Mutations in a nanobody designed against a FecR domain-containing protein

The target was a FecR protein domain-containing protein from Bacteroidia.

Target sequence: MKQICKQKNSSLTFLIFFLFSISVDLAGQTNTANPYSQLLFPEFAKSTIMMKSGDTSSALLNYNTVDEEMIFDQQGIFRIVEHTEDIDTIYLHGGKFVPVGKAFYEVLVTGRISVYIQHKSRFTTKGTATAYGLTSQTNAPTRVTTVRAGNQVRNLELPDNVIVSPATVYWVKVKDEMHKFTTERQFLKIFPDYESPIKEFIKTNKLDLKISENLKKLGNYCNGLIR

Starting nanobody, numbered sequentially along the chain: EVQLVESGGGLVQPGGSLRLSCAASGGFGRSYEIGWFRQAPGKEREFVAAIRPRSGSTAYADSVKGRFTISADNSKNTAYLQMNSLKPEDTAVYYCAKLFLGYVTDWGQGTLVTVSS

Co-folded model of the target and the binder:
């Protein structure tokens, strides 16, 4: 859609895609740290926003895993995607993201059961025992982003002693109910009548449920198994 | 291309009132908001207020809540910012903006508001 990024996306979108692809590969190979570690992807990318109305638009997006918000990059100004209740789906970095409240979950599998990733993170402090009481005082789960009202800019700069740690949550939707899991045991409890064949499938295929491709394979198997 | 034209700026005493208007030549559209940002000398442009004309939903910056009211007249494709109890710190150039999902798609030219004795 031209209106969100009309002057920049029409001309710069192809250039940005080309430079984005090449720059990301080169920067990653040079071992350069991404300054926005709370973002799910190393770079903002041209993404498609599909509205519930059927309209589509495009914009440079990334996902903030700490605040659980989709973020626009507007010429270096990071704005929060608002009115998520009007959005059907966002296609970002080859993934499918659907709104859940103000957050977005990545869809891995759709069917009789659906599997989602809630890309969630938290701030933690590095092991800085030499930082005396500062480490203890800054170890509290405190948001480091700016408070906003309405359509505000998000400051993504992090304090030096804070790191982003994954706190990923996985979900299965079955019979219109959402079930959280983080372990194989929790997953199996969702399907008590199918525990044995599911456990055997995981074992035989050496699946790690924290690896997206493995979880997708498991979800597809379960869709063929469960009645 | 949408064109946004602001009016209503000027000089006013502390405690006074002004009403800003923003006429949108292409209308507001179904999924859009209209709002105001302001920029004081030496400062970054900051959010003031926004309205979603279709639903009437509004949002305000904390610094203006209770003093400013945003409204829209869909038949005239015009949004209004009623500014009451004005303070010297409200002095800024006020910019009308059209927004889509929080992304600013279009800016107006700006209108100066000066609050001074």
């Amino acid at each position: 859609m031209k209106q969100i990024c009309k002057q920049k996306n029409s001309s710069l979108t192809f250039l940005i895609f080309f430079l984005f692809s090449i720059s990301v590969d080169l920067a990653g190979q040079t071992n350069t740290a991404n300054p926005y570690s709370q973002l799910l992807f190393p770079e903002f990318a041209k993404s498609t926003i599909m509205m519930k109305s059927g309209d589509t638009s495009s914009a440079l997006l990334n996902y903030n895993t700490v605040d659980e918000e989709m973020i626009f990059d507007q010429q270096g100004i990071f704005r929060i995607v608002e009115h998520t209740e009007d959005i059907d789906t966002i296609y970002l970095h080859g993934g499918k993201f659907v709104p859940v409240g103000k957050a977005f979950y990545e869809v891995l599998v759709t069917g009789r059961i659906s599997v989602y990733i809630q890309h969630k993170s938290r701030f933690t402090t590095k092991g800085t025992a030499t930082a005396y009481g500062l480490t203890s005082q800054t170890n509290a789960p405190t948001r480091v982003t700016t408070v906003r009202a309405g359509n505000q800019v998000r400051n993504l700069e992090l304090p030096d002693n804070v790191i982003v740690s994954p706190a990923t949550v996985y979900w299965v939707k079955v019979k219109d109910e959402m079930h959280k899991f983080t372990t194989e045991r929790q997953f199996l409890k969702i399907f008590p009548d199918y525990e044995s064949p599911i456990k055997e499938f995981i074992k035989t295929n050496k699946l790690d449920l924290k690896i997206s491709e493995n979880l997708k394979k498991l979800g597809n198997y379960c869709n063929g198994l469960i009645r | 291309e949408v064109q946004l034209v602001e009016s209503g700026g000027g000089l006013v005493q502390p405690g006074g009132s002004l009403r800003l208007s923003c006429a949108a030549s292409g209308g507001f559209g179904r999924s859009y908001e209209i709002g105001w940002f302001r920029q004081a000398p030496g400062k970054e442009r900051e959010f003031v207020a926004a309205i979603r004309p279709r639903s009437g939903s509004t949002a305000y910056a904390d610094s203006v809540k209770g003093r400013f009211t945003i409204s829209a007249d869909n038949s005239k494709n015009t949004a209004y910012l009623q500014m009451n109890s004005l303070k010297p710190e409200d002095t800024a150039v006020y910019y009308c903006a059209k927004l889509f999902l929080g992304y600013v798609t279009d800016w107006g030219q700006g209108t100066l508001v000066t609050v001074s004795s």

All structures and binding outcomes described here were predicted by computation, and none was measured.

(1) The first design carried S31V in CDR1, where the serine had only grazed target M51. The calculation favored it over the starting nanobody, and it became the current lead. V31 made no lasting contact with the target, but the pose shifted, and the neighboring binder residue Y32 now lay against target H83 and hydrogen-bonded to D86. The benefit therefore seemed indirect, arising from how the loop was seated.

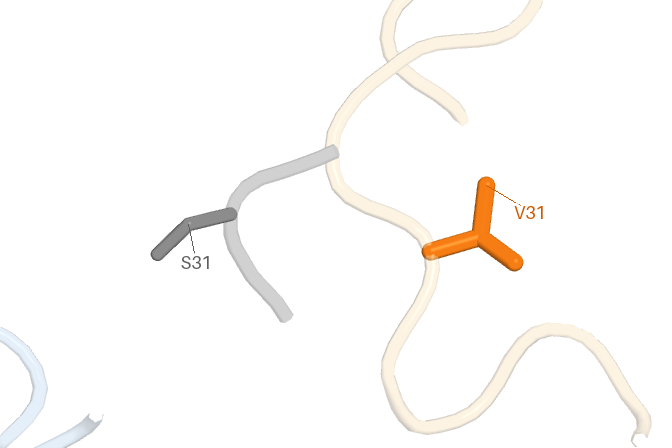
S31V, with the old binder overlaid on the new pose and no target residue near enough to draw; in the close-ups, old side chains are gray, new ones orange and target residues blue. In every panel, a dashed line is a polar contact in that particular model; the text goes by what most predictions agree on, which may be fewer bonds.

(2) R52M replaced a CDR2 arginine that rested against target H83, hydrogen-bonded to it and formed a salt bridge with D86. This design was strongly disfavored by the calculation. No reliable binding mode emerged, plausibly because methionine, although long and flexible, has no charge to pair with the aspartate.

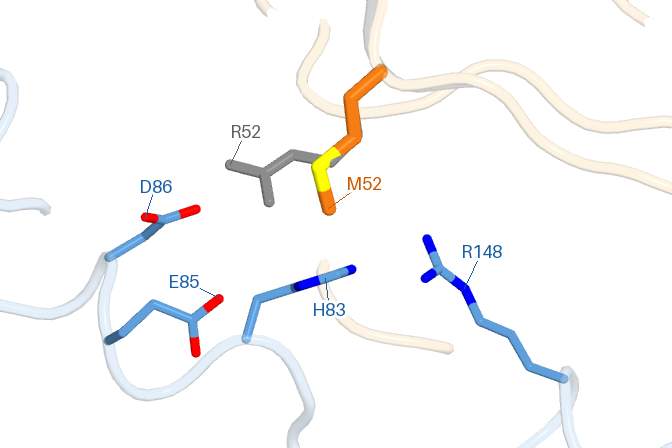
R52M overlaid on the earlier design's pose, with target H83, E85, D86 and R148.

(3) In CDR3, Y103L exchanged a tyrosine that lay against target F72 and Q74. The calculation favored the mutation, and this design, carrying S31V and Y103L, became the current lead. Leucine touched the same target residues, so the contacts alone did not explain the gain. They did suggest that this patch required neither an aromatic ring nor a hydroxyl.

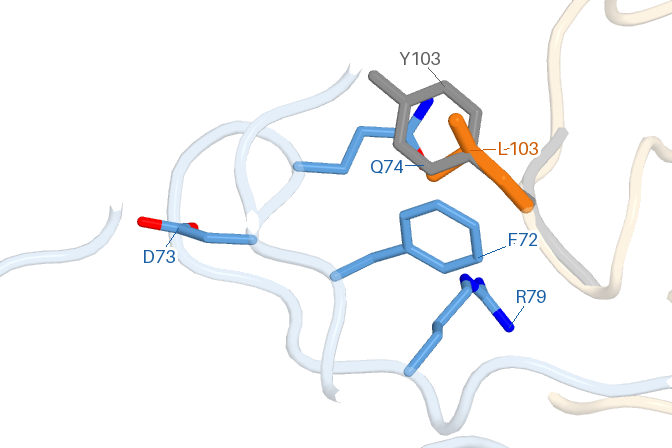
Y103L with target F72, D73, Q74 and R79.

(4) R52E reversed the charge of the binder arginine, which in the current lead contacted target H83 and paired with D86. The calculation came out heavily against it. The nanobody adopted a different pose, in which E52 hydrogen-bonded to H83 but sat close to target E82. Loss of the salt bridge and repulsion from this acidic stretch probably both contributed.

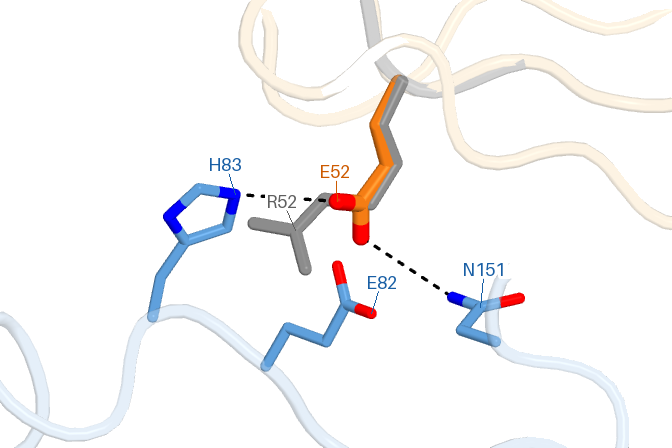
R52E, with the old binder overlaid on the new pose, beside target E82, H83 and N151.

(5) G102K added a long, positive side chain at a CDR3 glycine whose backbone hydrogen-bonded to target N151. Relative to the current lead, it was sharply disfavored. The nanobody could not be placed with confidence. Target E82 offered an opposite charge nearby, but the loop may have lacked room for a side chain or needed a backbone shape that glycine adopts most easily.

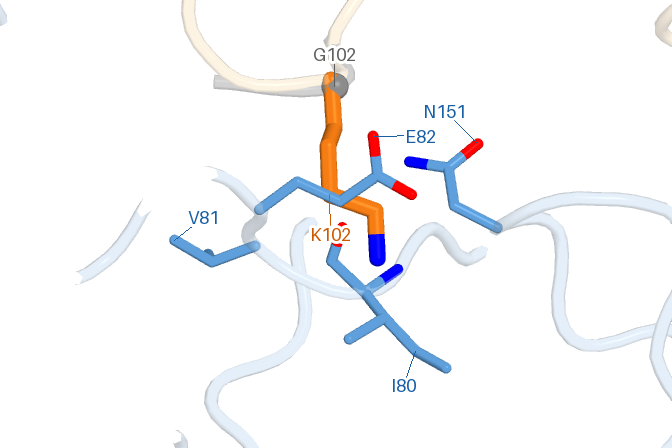
G102K overlaid on the earlier design's pose, with target I80, V81, E82 and N151.

(6) With R52Y, an aromatic residue took the place of the arginine that met target H83 and D86. The calculation strongly disfavored the exchange. Y52 hydrogen-bonded to D86, while binder Y32 lost its contact with H83. A neutral hydrogen bond was apparently a poor substitute for the salt bridge, and the ring may also have disturbed the neighboring packing.

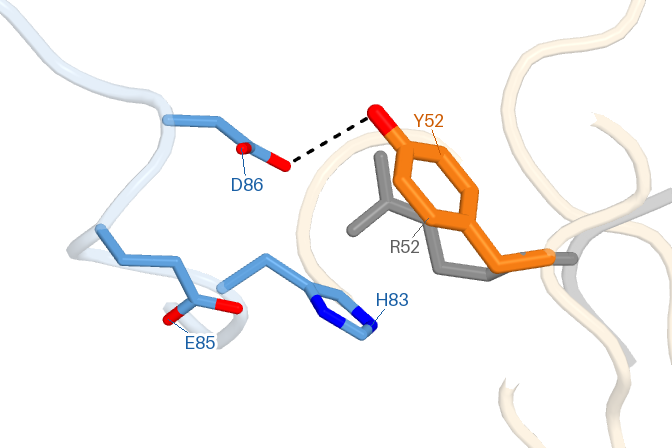
R52Y with target H83, E85 and D86.

(7) L101W enlarged a CDR3 leucine that nestled among target I49, M51, F72, H83 and I87 and shared a backbone-to-backbone hydrogen bond with E82. The resulting design was heavily disfavored. Its binding mode was uncertain. Tryptophan suits hydrophobic surroundings in general, but was probably too bulky for this pocket.

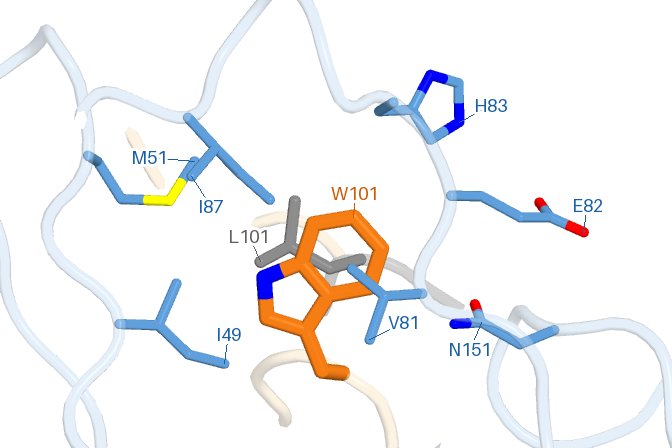
L101W with target I49, M51, V81, E82, H83, I87 and N151.

(8) R52H put a histidine where the binder arginine had lain along target H83 and bridged to D86. In the calculation it was disfavored by a wide margin. H52 only brushed D86. Being shorter than arginine and mostly uncharged at neutral pH, histidine likely lacked both the reach and the charge for this site.

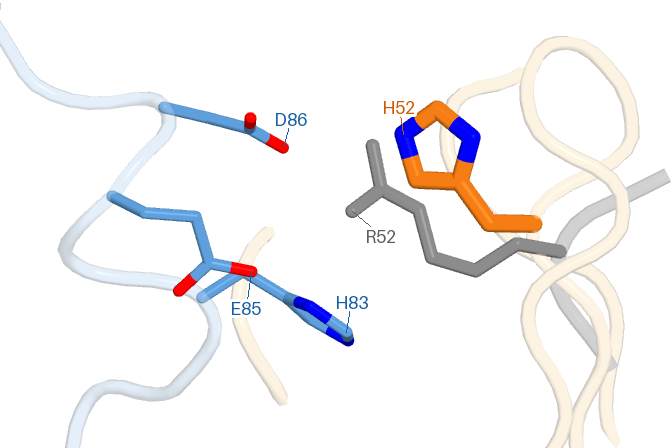
R52H with target H83, E85 and D86.

(9) Y32D altered the CDR1 tyrosine that contacted target M51 and H83 and hydrogen-bonded to D86. The calculation weighed strongly against this design and gave no dependable arrangement of the complex. Aspartate would remove the ring's packing surface and bring a negative charge toward D86, either of which could have been costly.

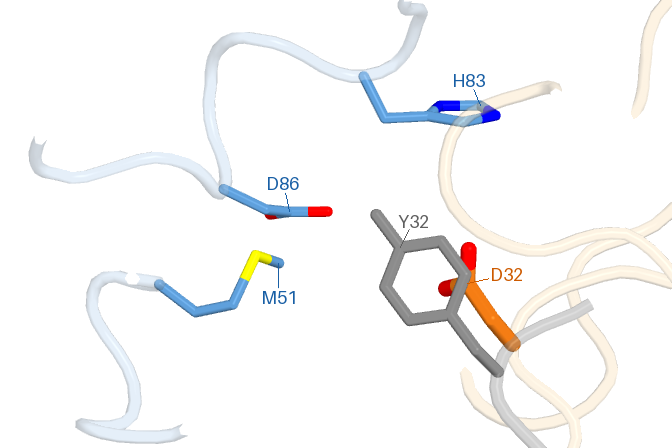
Y32D with target M51, H83 and D86.

(10) G102S introduced a small polar side chain at the binder glycine that bonded to target N151 through its backbone. It was strongly disfavored by the calculation. S102 instead hydrogen-bonded to the backbone of target I80 and touched E82, binder L101 gained contact with V81, and binder E33 no longer sat near the like-charged E82. These seemingly helpful changes did not account for the result, which suggested that glycine's backbone geometry or its bond to N151 mattered more.

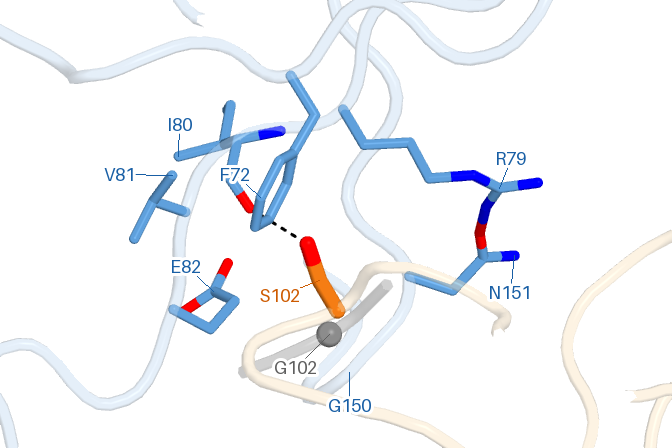
G102S with target F72, R79, I80, V81, E82, G150 and N151.

(11) Y32Q substituted a flexible amide for the binder tyrosine that leaned on target M51 and H83 and bonded to D86. The calculation markedly disfavored it. Q32 kept a hydrogen bond to D86 but not the packing, and the pose shifted. Binder R52 gained a hydrogen bond to H83 and L101 a contact with V81, whereas V104 lost its backbone bond to target Q74. Bonding to D86 seemed insufficient without the ring to hold the loop in place.

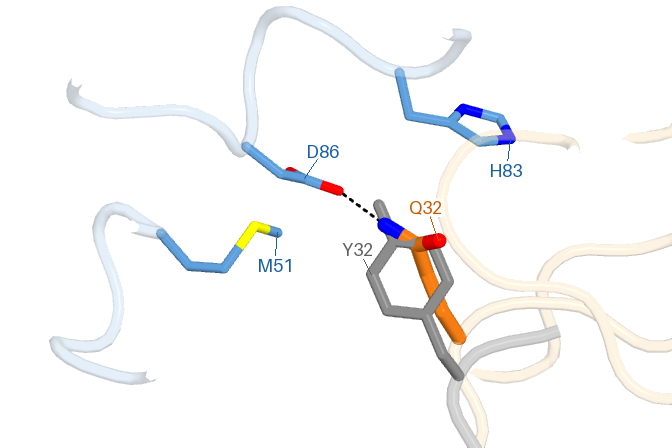
Y32Q with target M51, H83 and D86.

(12) In G102R, arginine replaced the CDR3 glycine and its backbone partnership with target N151 was put to the test. This design was heavily disfavored against the current lead. As with lysine, no credible docking position was found, consistent with crowding or backbone strain outweighing any attraction to target E82.

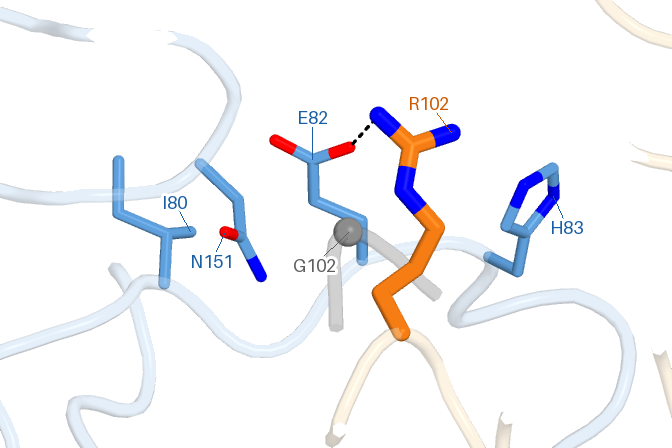
G102R with target I80, E82, H83 and N151.

(13) Y32F removed only the hydroxyl from the binder tyrosine, which touched target M51 and H83 and hydrogen-bonded to D86. The calculation disfavored it, though less severely than the aspartate or glutamine. F32 retained the packing but lost the bond to D86. Elsewhere, binder F47 gained contact with target A149, L101 did so with V81 and E82, and E33 moved away from E82, while G102 lost its bond to N151. Together, the position 32 designs suggested that the ring mattered most and that the hydroxyl added to it.

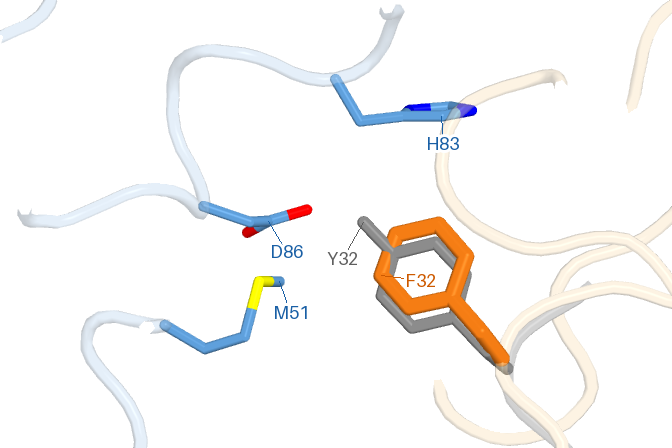
Y32F with target M51, H83 and D86.

(14) G102L placed a branched hydrophobic side chain on the binder glycine, whose backbone was bonded to target N151. Here the calculation was strongly unfavorable, and the predicted placement was unreliable. Small polar, positive and hydrophobic replacements had now all been disfavored, implying that the difficulty lay in having a side chain at all.

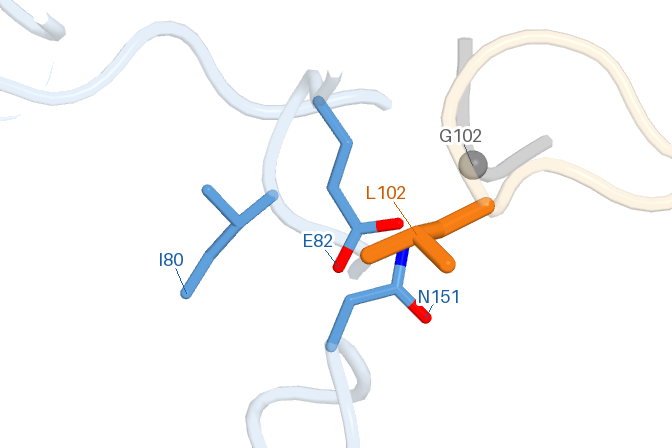
G102L overlaid on the earlier design's pose, with target I80, E82 and N151.

(15) L101Q swapped in a polar residue of similar size for the binder leucine, which contacted target I49, M51, F72, H83 and I87 and bonded to the backbone of E82. The mutation was sharply disfavored, leaving no well-defined complex. Burying an amide among mostly nonpolar residues was probably costly. Taken with L101W, this pointed to a pocket selective for both size and hydrophobicity.

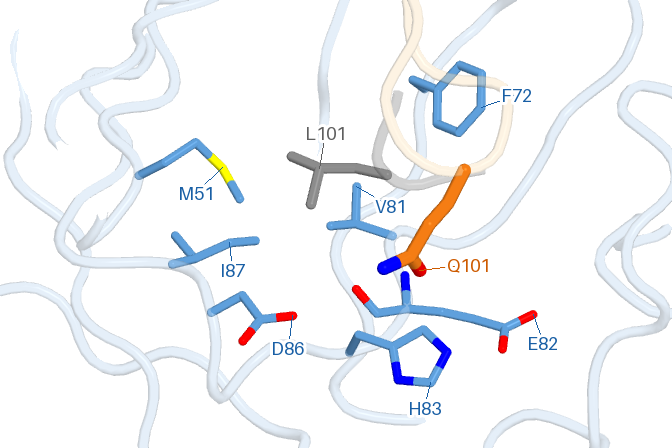
L101Q with target M51, F72, V81, E82, H83, D86 and I87.

(16) R52L set a leucine in place of the CDR2 arginine that engaged target H83 and D86. The calculation disfavored it by a large margin and yielded no trustworthy pose. Like every other replacement tried here, leucine lacked a long, positively charged side chain, so the missing salt bridge was the likeliest common cause.

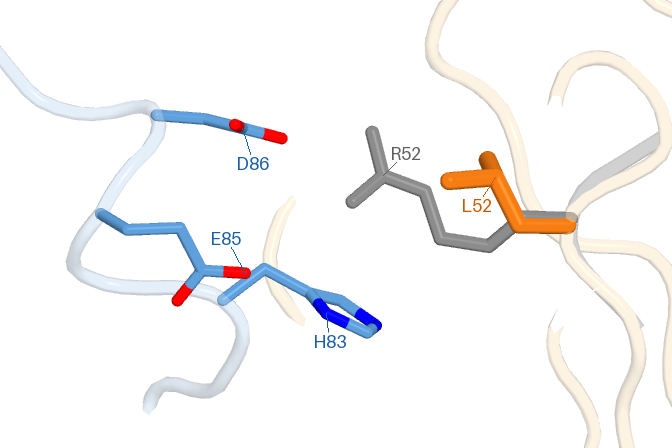
R52L overlaid on the earlier design's pose, with target H83, E85 and D86.

The best design overall was design 3, carrying S31V and Y103L. The calculation strongly favored it over the starting nanobody, although its interface was predicted with only moderate confidence.

Final sequence: EVQLVESGGGLVQPGGSLRLSCAASGGFGRVYEIGWFRQAPGKEREFVAAIRPRSGSTAYADSVKGRFTISADNSKNTAYLQMNSLKPEDTAVYYCAKLFLGLVTDWGQGTLVTVSS

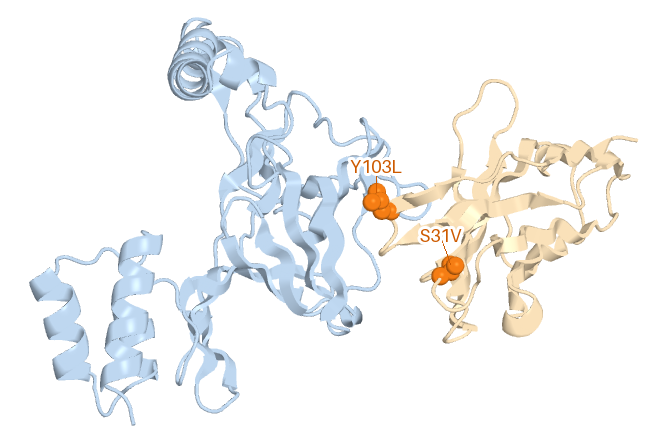
The final complex, with the target in pale blue, the binder in pale orange and the side chains that differ from the start as orange spheres.

Against this target, the predictions favored a CDR3 with leucine at 101 filling the pocket of target I49, M51, F72, H83 and I87, followed by glycine at 102 with its backbone bonded to N151. At binder position 103, leucine was preferred to tyrosine against target F72 and Q74. Binder F100, against M51 and S57, and V104, bonded through its backbone to Q74, flanked this stretch but were not varied. Neither was E33, which bonded to target H83 while lying near the like-charged E82.

Around target H83 and D86, the predictions favored arginine at binder position 52 for its salt bridge and tyrosine at 32 for both ring and hydroxyl, with valine at 31 apparently helping to seat that tyrosine. They argued against a bulky or polar residue at 101, any side chain at 102, loss of the ring at 32, and neutral or acidic replacements at 52.